# Side-chain requirements of a minibinder for a STAS/SEC14 domain protein

The target is a STAS/SEC14 domain-containing protein from Pontibacter korlensis. The site is largely helical, with exposed hydrophobic side chains bordered by polar and charged ones.

Target sequence: MLPSETTLSYHLDLARRTIFSGWRSQTESEAYRGGMLQVADLISKNHIEYWLYNASKFTAPDLSDQAWTLEVLGPLLAETELKKIAVLVPEDVFLQAVAEGVRSKAENIFYGKIIMENFLDQQSAEDWLLSGS

Starting binder, three helices and 71 residues: GLSPSEEAALDFLIEFFGEEFAERFIARIEEFMERHRSVEESEDEEERRRFQEEFLSFFRELLEEYRRRQQ

The binder initially contacts the target stretches L63 to L70 and D92 to E107. All structures and effects described here are computed, and none is confirmed by experiment.

## 1. Design with F59->R

F59->R is predicted to be severely damaging. In binder helix 3, F59 rests against target A97, and with arginine the complex cannot be modelled reliably. A charged group is probably a poor cover for this small nonpolar residue. The starting design remains the running best.

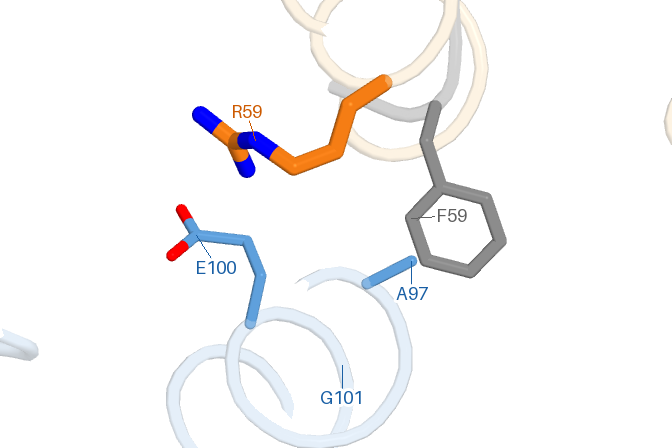
F59->R, laid onto the earlier design's pose, near target A97, E100 and G101, with the old side chain gray, the new one orange and target residues blue. Here and below, any dashes link polar atoms that lie close in one sampled model; the text follows the consensus of the predictions, so the two can differ.

## 2. Design with F12->W

F12->W is disfavored by the calculation and is dropped. In binder helix 1, F12 covers target V98, G101 and V102. Tryptophan keeps V98 but turns toward target P61, L63 and Q66, hydrogen-bonding to the P61 backbone, while binder S5 loses target D92 and L95. The larger ring seems to unseat the helix.

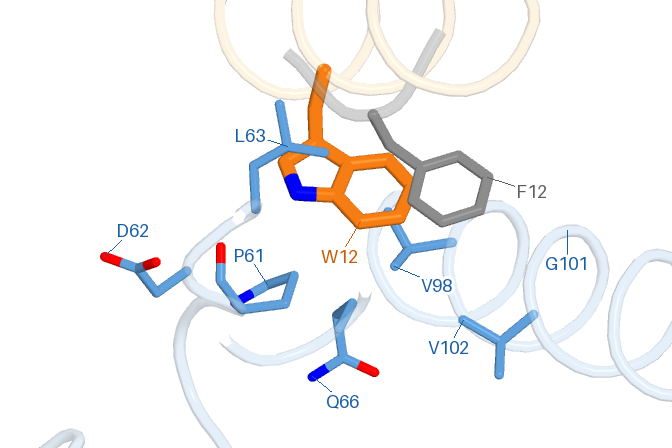
F12->W with target P61, L63, Q66, V98, G101 and V102.

## 3. Design with A9->L + E15->Y + E53->R

A9->L + E15->Y + E53->R gives a predicted gain and becomes the running best. In helix 1, L9 extends alanine's contact with target F94 to A97 and V98, and Y15 adds target A67 to the existing contact with target L63. In helix 3, R53 only grazes target L120. Broader hydrophobic coverage is a plausible cause, but no single mutation can be credited.

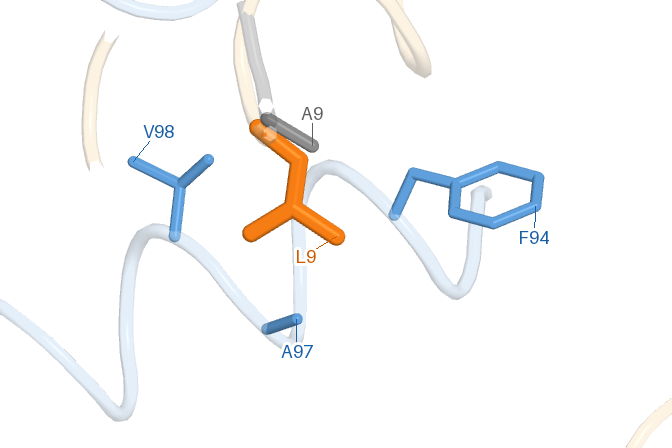
A9->L with target F94, A97 and V98.

## 4. Design with F16->M

F16->M is expected to hurt and is not kept. Binder F16 lies across target Q66, A67 and L70, and makes a backbone hydrogen bond with target K105. Methionine merely leans on K105, which suggests that a flexible chain cannot replace the ring's broad face.

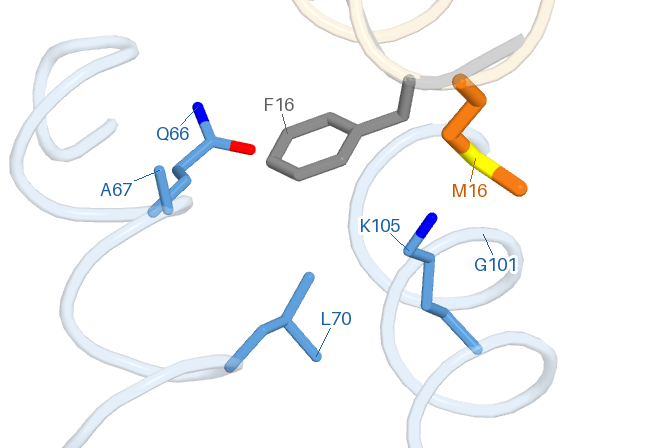
F16->M with target Q66, A67, L70 and K105.

## 5. Design with F55->I + R60->M + Y66->V

For F55->I + R60->M + Y66->V, the predicted loss is large. These helix 3 mutations remove a ring from target V93 and A97, salt bridges to target E100 and E117, and a faint contact with target K105. No dependable binding geometry emerges, and the blame cannot be apportioned.

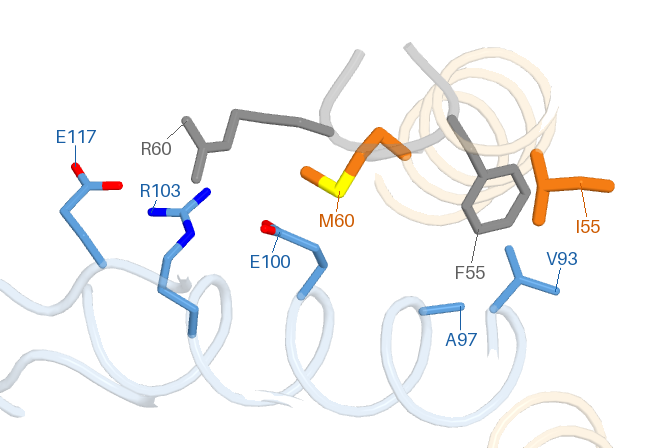
R60->M and F55->I with target V93, A97, E100, R103 and E117.

## 6. Design with F12->Y

The calculation strongly disfavors F12->Y. Tyrosine hydrogen-bonds to the backbone of target G101 and V102 but no longer rests against Q66 or V102, and binder F16 loses target A67. The space apparently accommodates an added hydroxyl poorly, even with partners available.

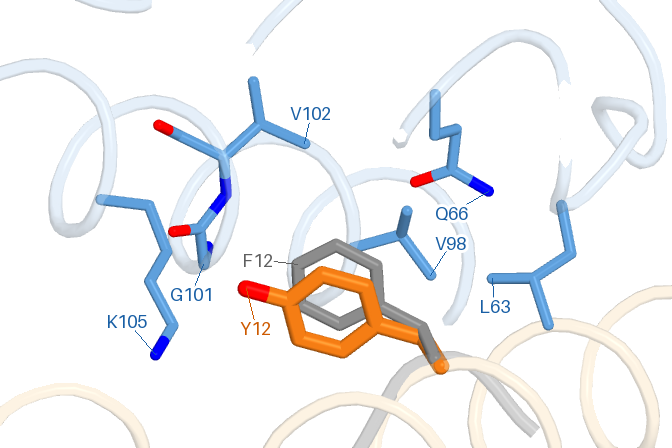
F12->Y with target Q66, V98, G101 and V102.

## 7. Design with A8->F

A8->F is predicted to be highly advantageous and joins the running best. In helix 1, alanine scarcely reaches target A60, L95 and V98, whereas phenylalanine sits against target D62, L63 and V98. The ring probably fills vacant space between the two target stretches. Binder F12 also gains target L63, and binder F17 gains G101, although some helix 3 contacts lapse.

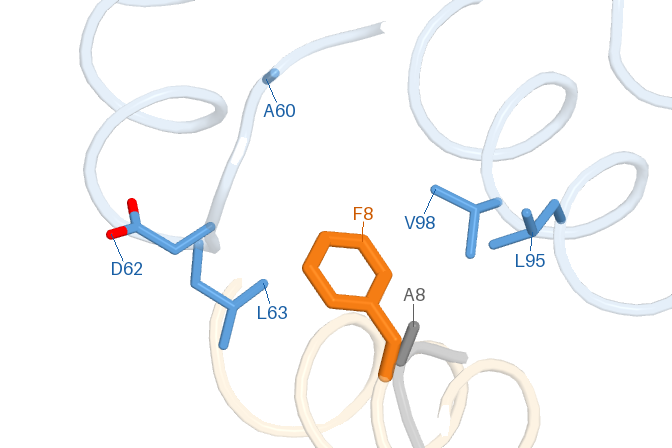
A8->F with target A60, D62, L63, L95 and V98.

## 8. Design with E6->Q + F12->W + I14->V

E6->Q + F12->W + I14->V brings a large predicted loss. In the binder, Q6 stays against target F94, position 14 remains off the interface, and W12 adds a hydrogen bond to target Q66. Binder F8 loses target D62 and F17 loses G101, hinting at crowding, though this design isolates no cause.

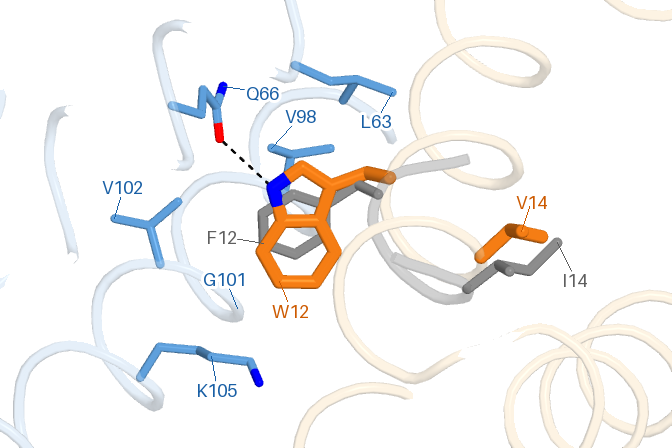
F12->W and I14->V with target L63, Q66, V98, G101 and V102.

## 9. Design with F12->W

F12->W alone, now in the presence of F8, is expected to hurt badly. Tryptophan retains phenylalanine's partners and bonds to target Q66, but binder F8 and F17 suffer the same losses as in design 8, and F16 loses its backbone bond with target K105. Extra bulk here seems to come at the neighbors' expense.

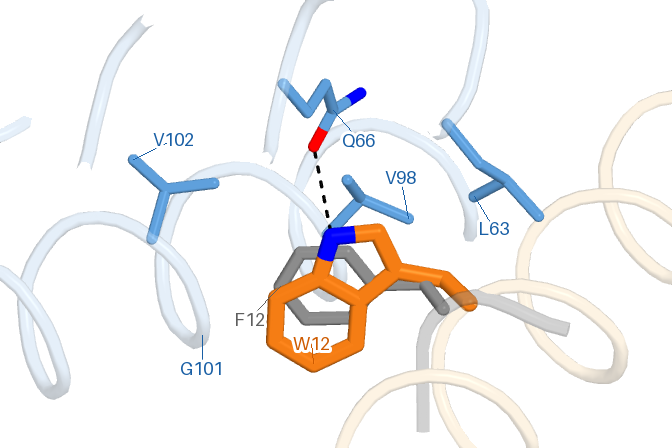
F12->W with target L63, Q66, V98, G101 and V102.

## 10. Design with I26->L + H36->W + R67->E

I26->L + H36->W + R67->E is predicted to be tolerated, leaving the running best unchanged. In binder helix 2, position 26 has no persistent target contact, and W36 meets target F94 as histidine does. In helix 3, E67 trades a glancing contact with target E107 for similarly light ones with S104 and N108. Opposing effects could be hidden in the combination.

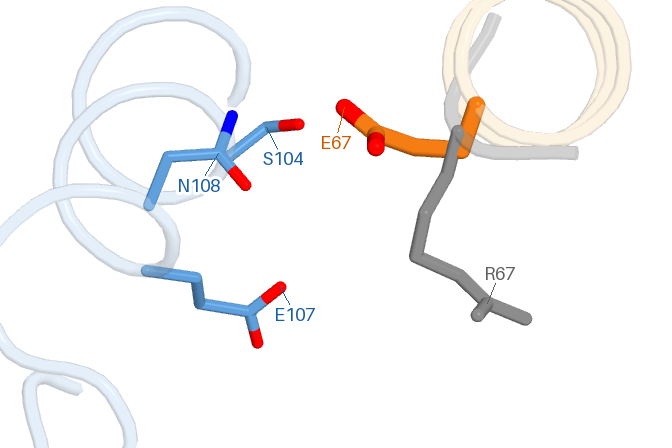
R67->E with target S104, E107 and N108.

## 11. Design with H36->W

H36->W by itself is neutral in the calculation and is not adopted. Either ring lies against target F94, so the larger one apparently finds little more useful surface.

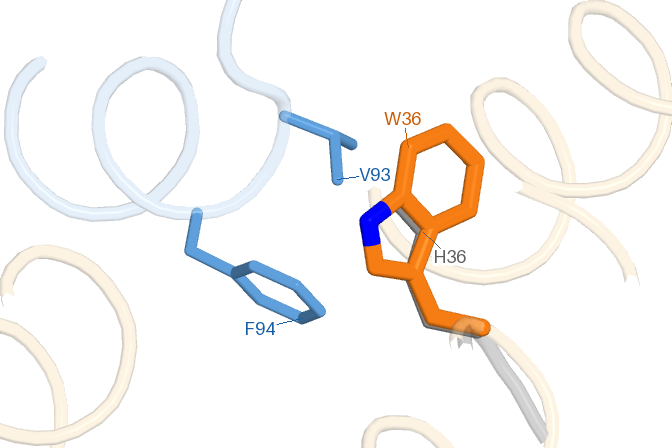
H36->W with target V93 and F94.

## 12. Design with E6->M + F8->M + Y15->V

E6->M + F8->M + Y15->V is predicted to be very damaging. Binder M6 keeps target F94, but M8 exchanges target D62, L63 and V98 for A60, and V15 gives up target A67 and only brushes L63. Losing the aromatic coverage is a likely explanation, though position 6 may also contribute.

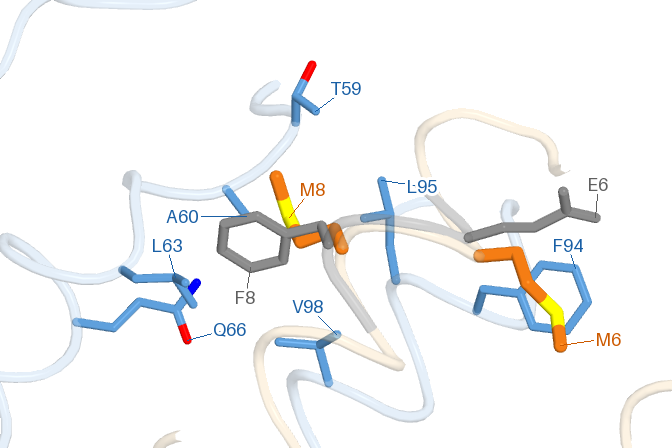
F8->M and E6->M with target A60, L63, F94 and V98.

## 13. Design with R67->E

On its own, R67->E is heavily disfavored by the calculation. The glutamate hydrogen-bonds to target S104 but, unlike arginine, puts a like charge beside target E107. Binder M33 and H36 also lose target F94. Repulsion may be responsible, since design 10 tolerates this mutation without that close approach, but the contacts do not explain why the two designs place it differently.

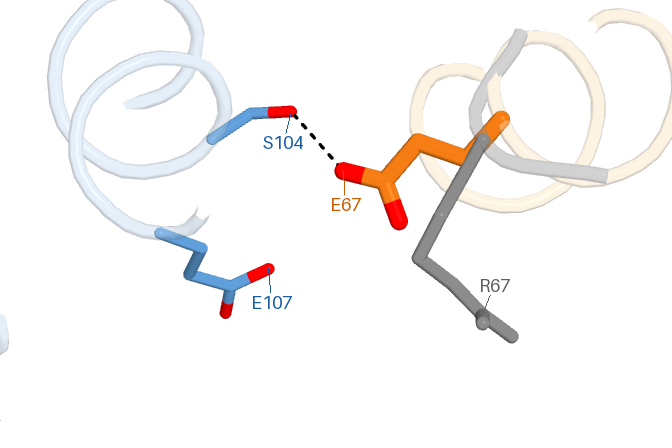
R67->E with target S104 and E107.

## 14. Design with D11->A + Q52->A + L63->I

Little change is predicted for D11->A + Q52->A + L63->I, and the running best stands. Binder position 11 still skims target L63, while A52 loses a hydrogen bond to target Q96 and most contact with V93. Binder I63 keeps target E100 but not G101 or S104, which now bonds to binder R67. The lost contacts appear dispensable or compensated.

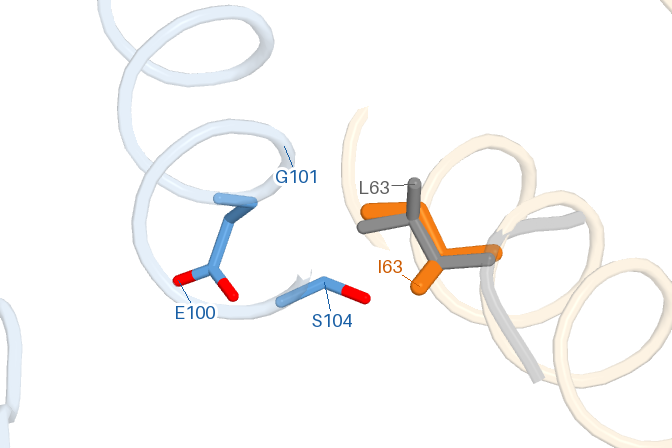
Binder L63->I with target E100, G101 and S104.

## 15. Design with F51->D + Y66->R + R67->H

A large predicted loss follows F51->D + Y66->R + R67->H, all in helix 3. Binder D51 loses a slight contact with target V93, R66 loses tyrosine's hydrogen bond to target K105, and H67 grazes target N108 instead of E107. Weaker polar pairing may matter, but the contributions are unresolved.

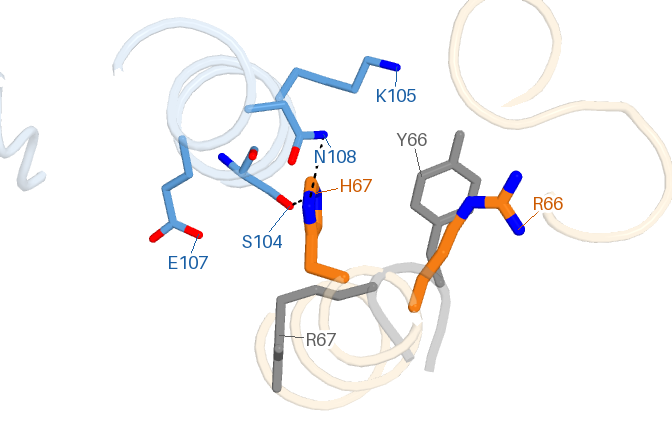
R67->H and Y66->R with target S104, K105, E107 and N108.

## 16. Design with E6->Q

E6->Q is expected to hurt considerably. Glutamine touches target F94 just as glutamate does. Elsewhere, binder H36 loses F94 and Q52 loses target V93 and Q96, while binder R60 gains a salt bridge to target E117. The local contacts do not explain why removing this charge costs so much.

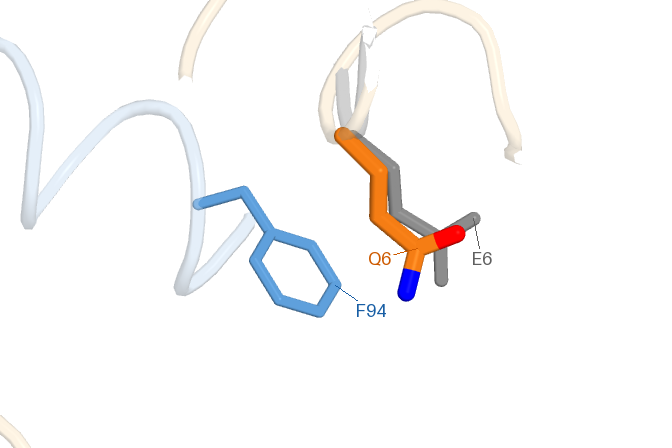
E6->Q with target F94.

## What the target asks of a binder

Design 7 is the best overall, carrying A8->F + A9->L + E15->Y + E53->R. It has a confidently modelled interface and a large predicted gain over the start.

Final sequence: GLSPSEEFLLDFLIYFFGEEFAERFIARIEEFMERHRSVEESEDEEERRRFQREFLSFFRELLEEYRRRQQ

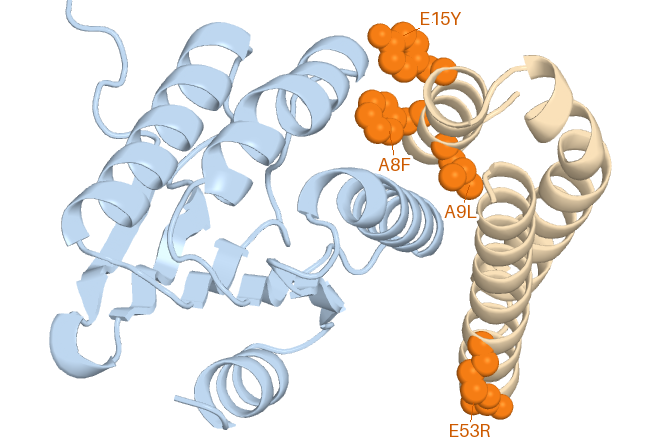
The final complex, with the target pale blue, the binder pale orange and side chains that differ from the start as orange spheres.

The predictions favor a hydrophobic face on binder helix 1, with phenylalanine at position 8 against target L63 and V98, at 12 over V98, G101 and V102, and at 16 across Q66, A67 and L70. Binder L9 and Y15 extend this face, though their support comes only from combined mutations. In helix 3, the calculation prefers a nonpolar ring to arginine at position 59, over target A97. Binder F55, R60 and Y66 are worth retaining on weaker, grouped evidence, while position 36 accepts histidine or tryptophan.

The predictions argue against tryptophan or tyrosine at binder position 12, methionine at 16, glutamine in place of E6, and a negative charge close to target E107. Across these designs, a well-fitted nonpolar side chain is favored over a bulkier one that adds a hydrogen bond.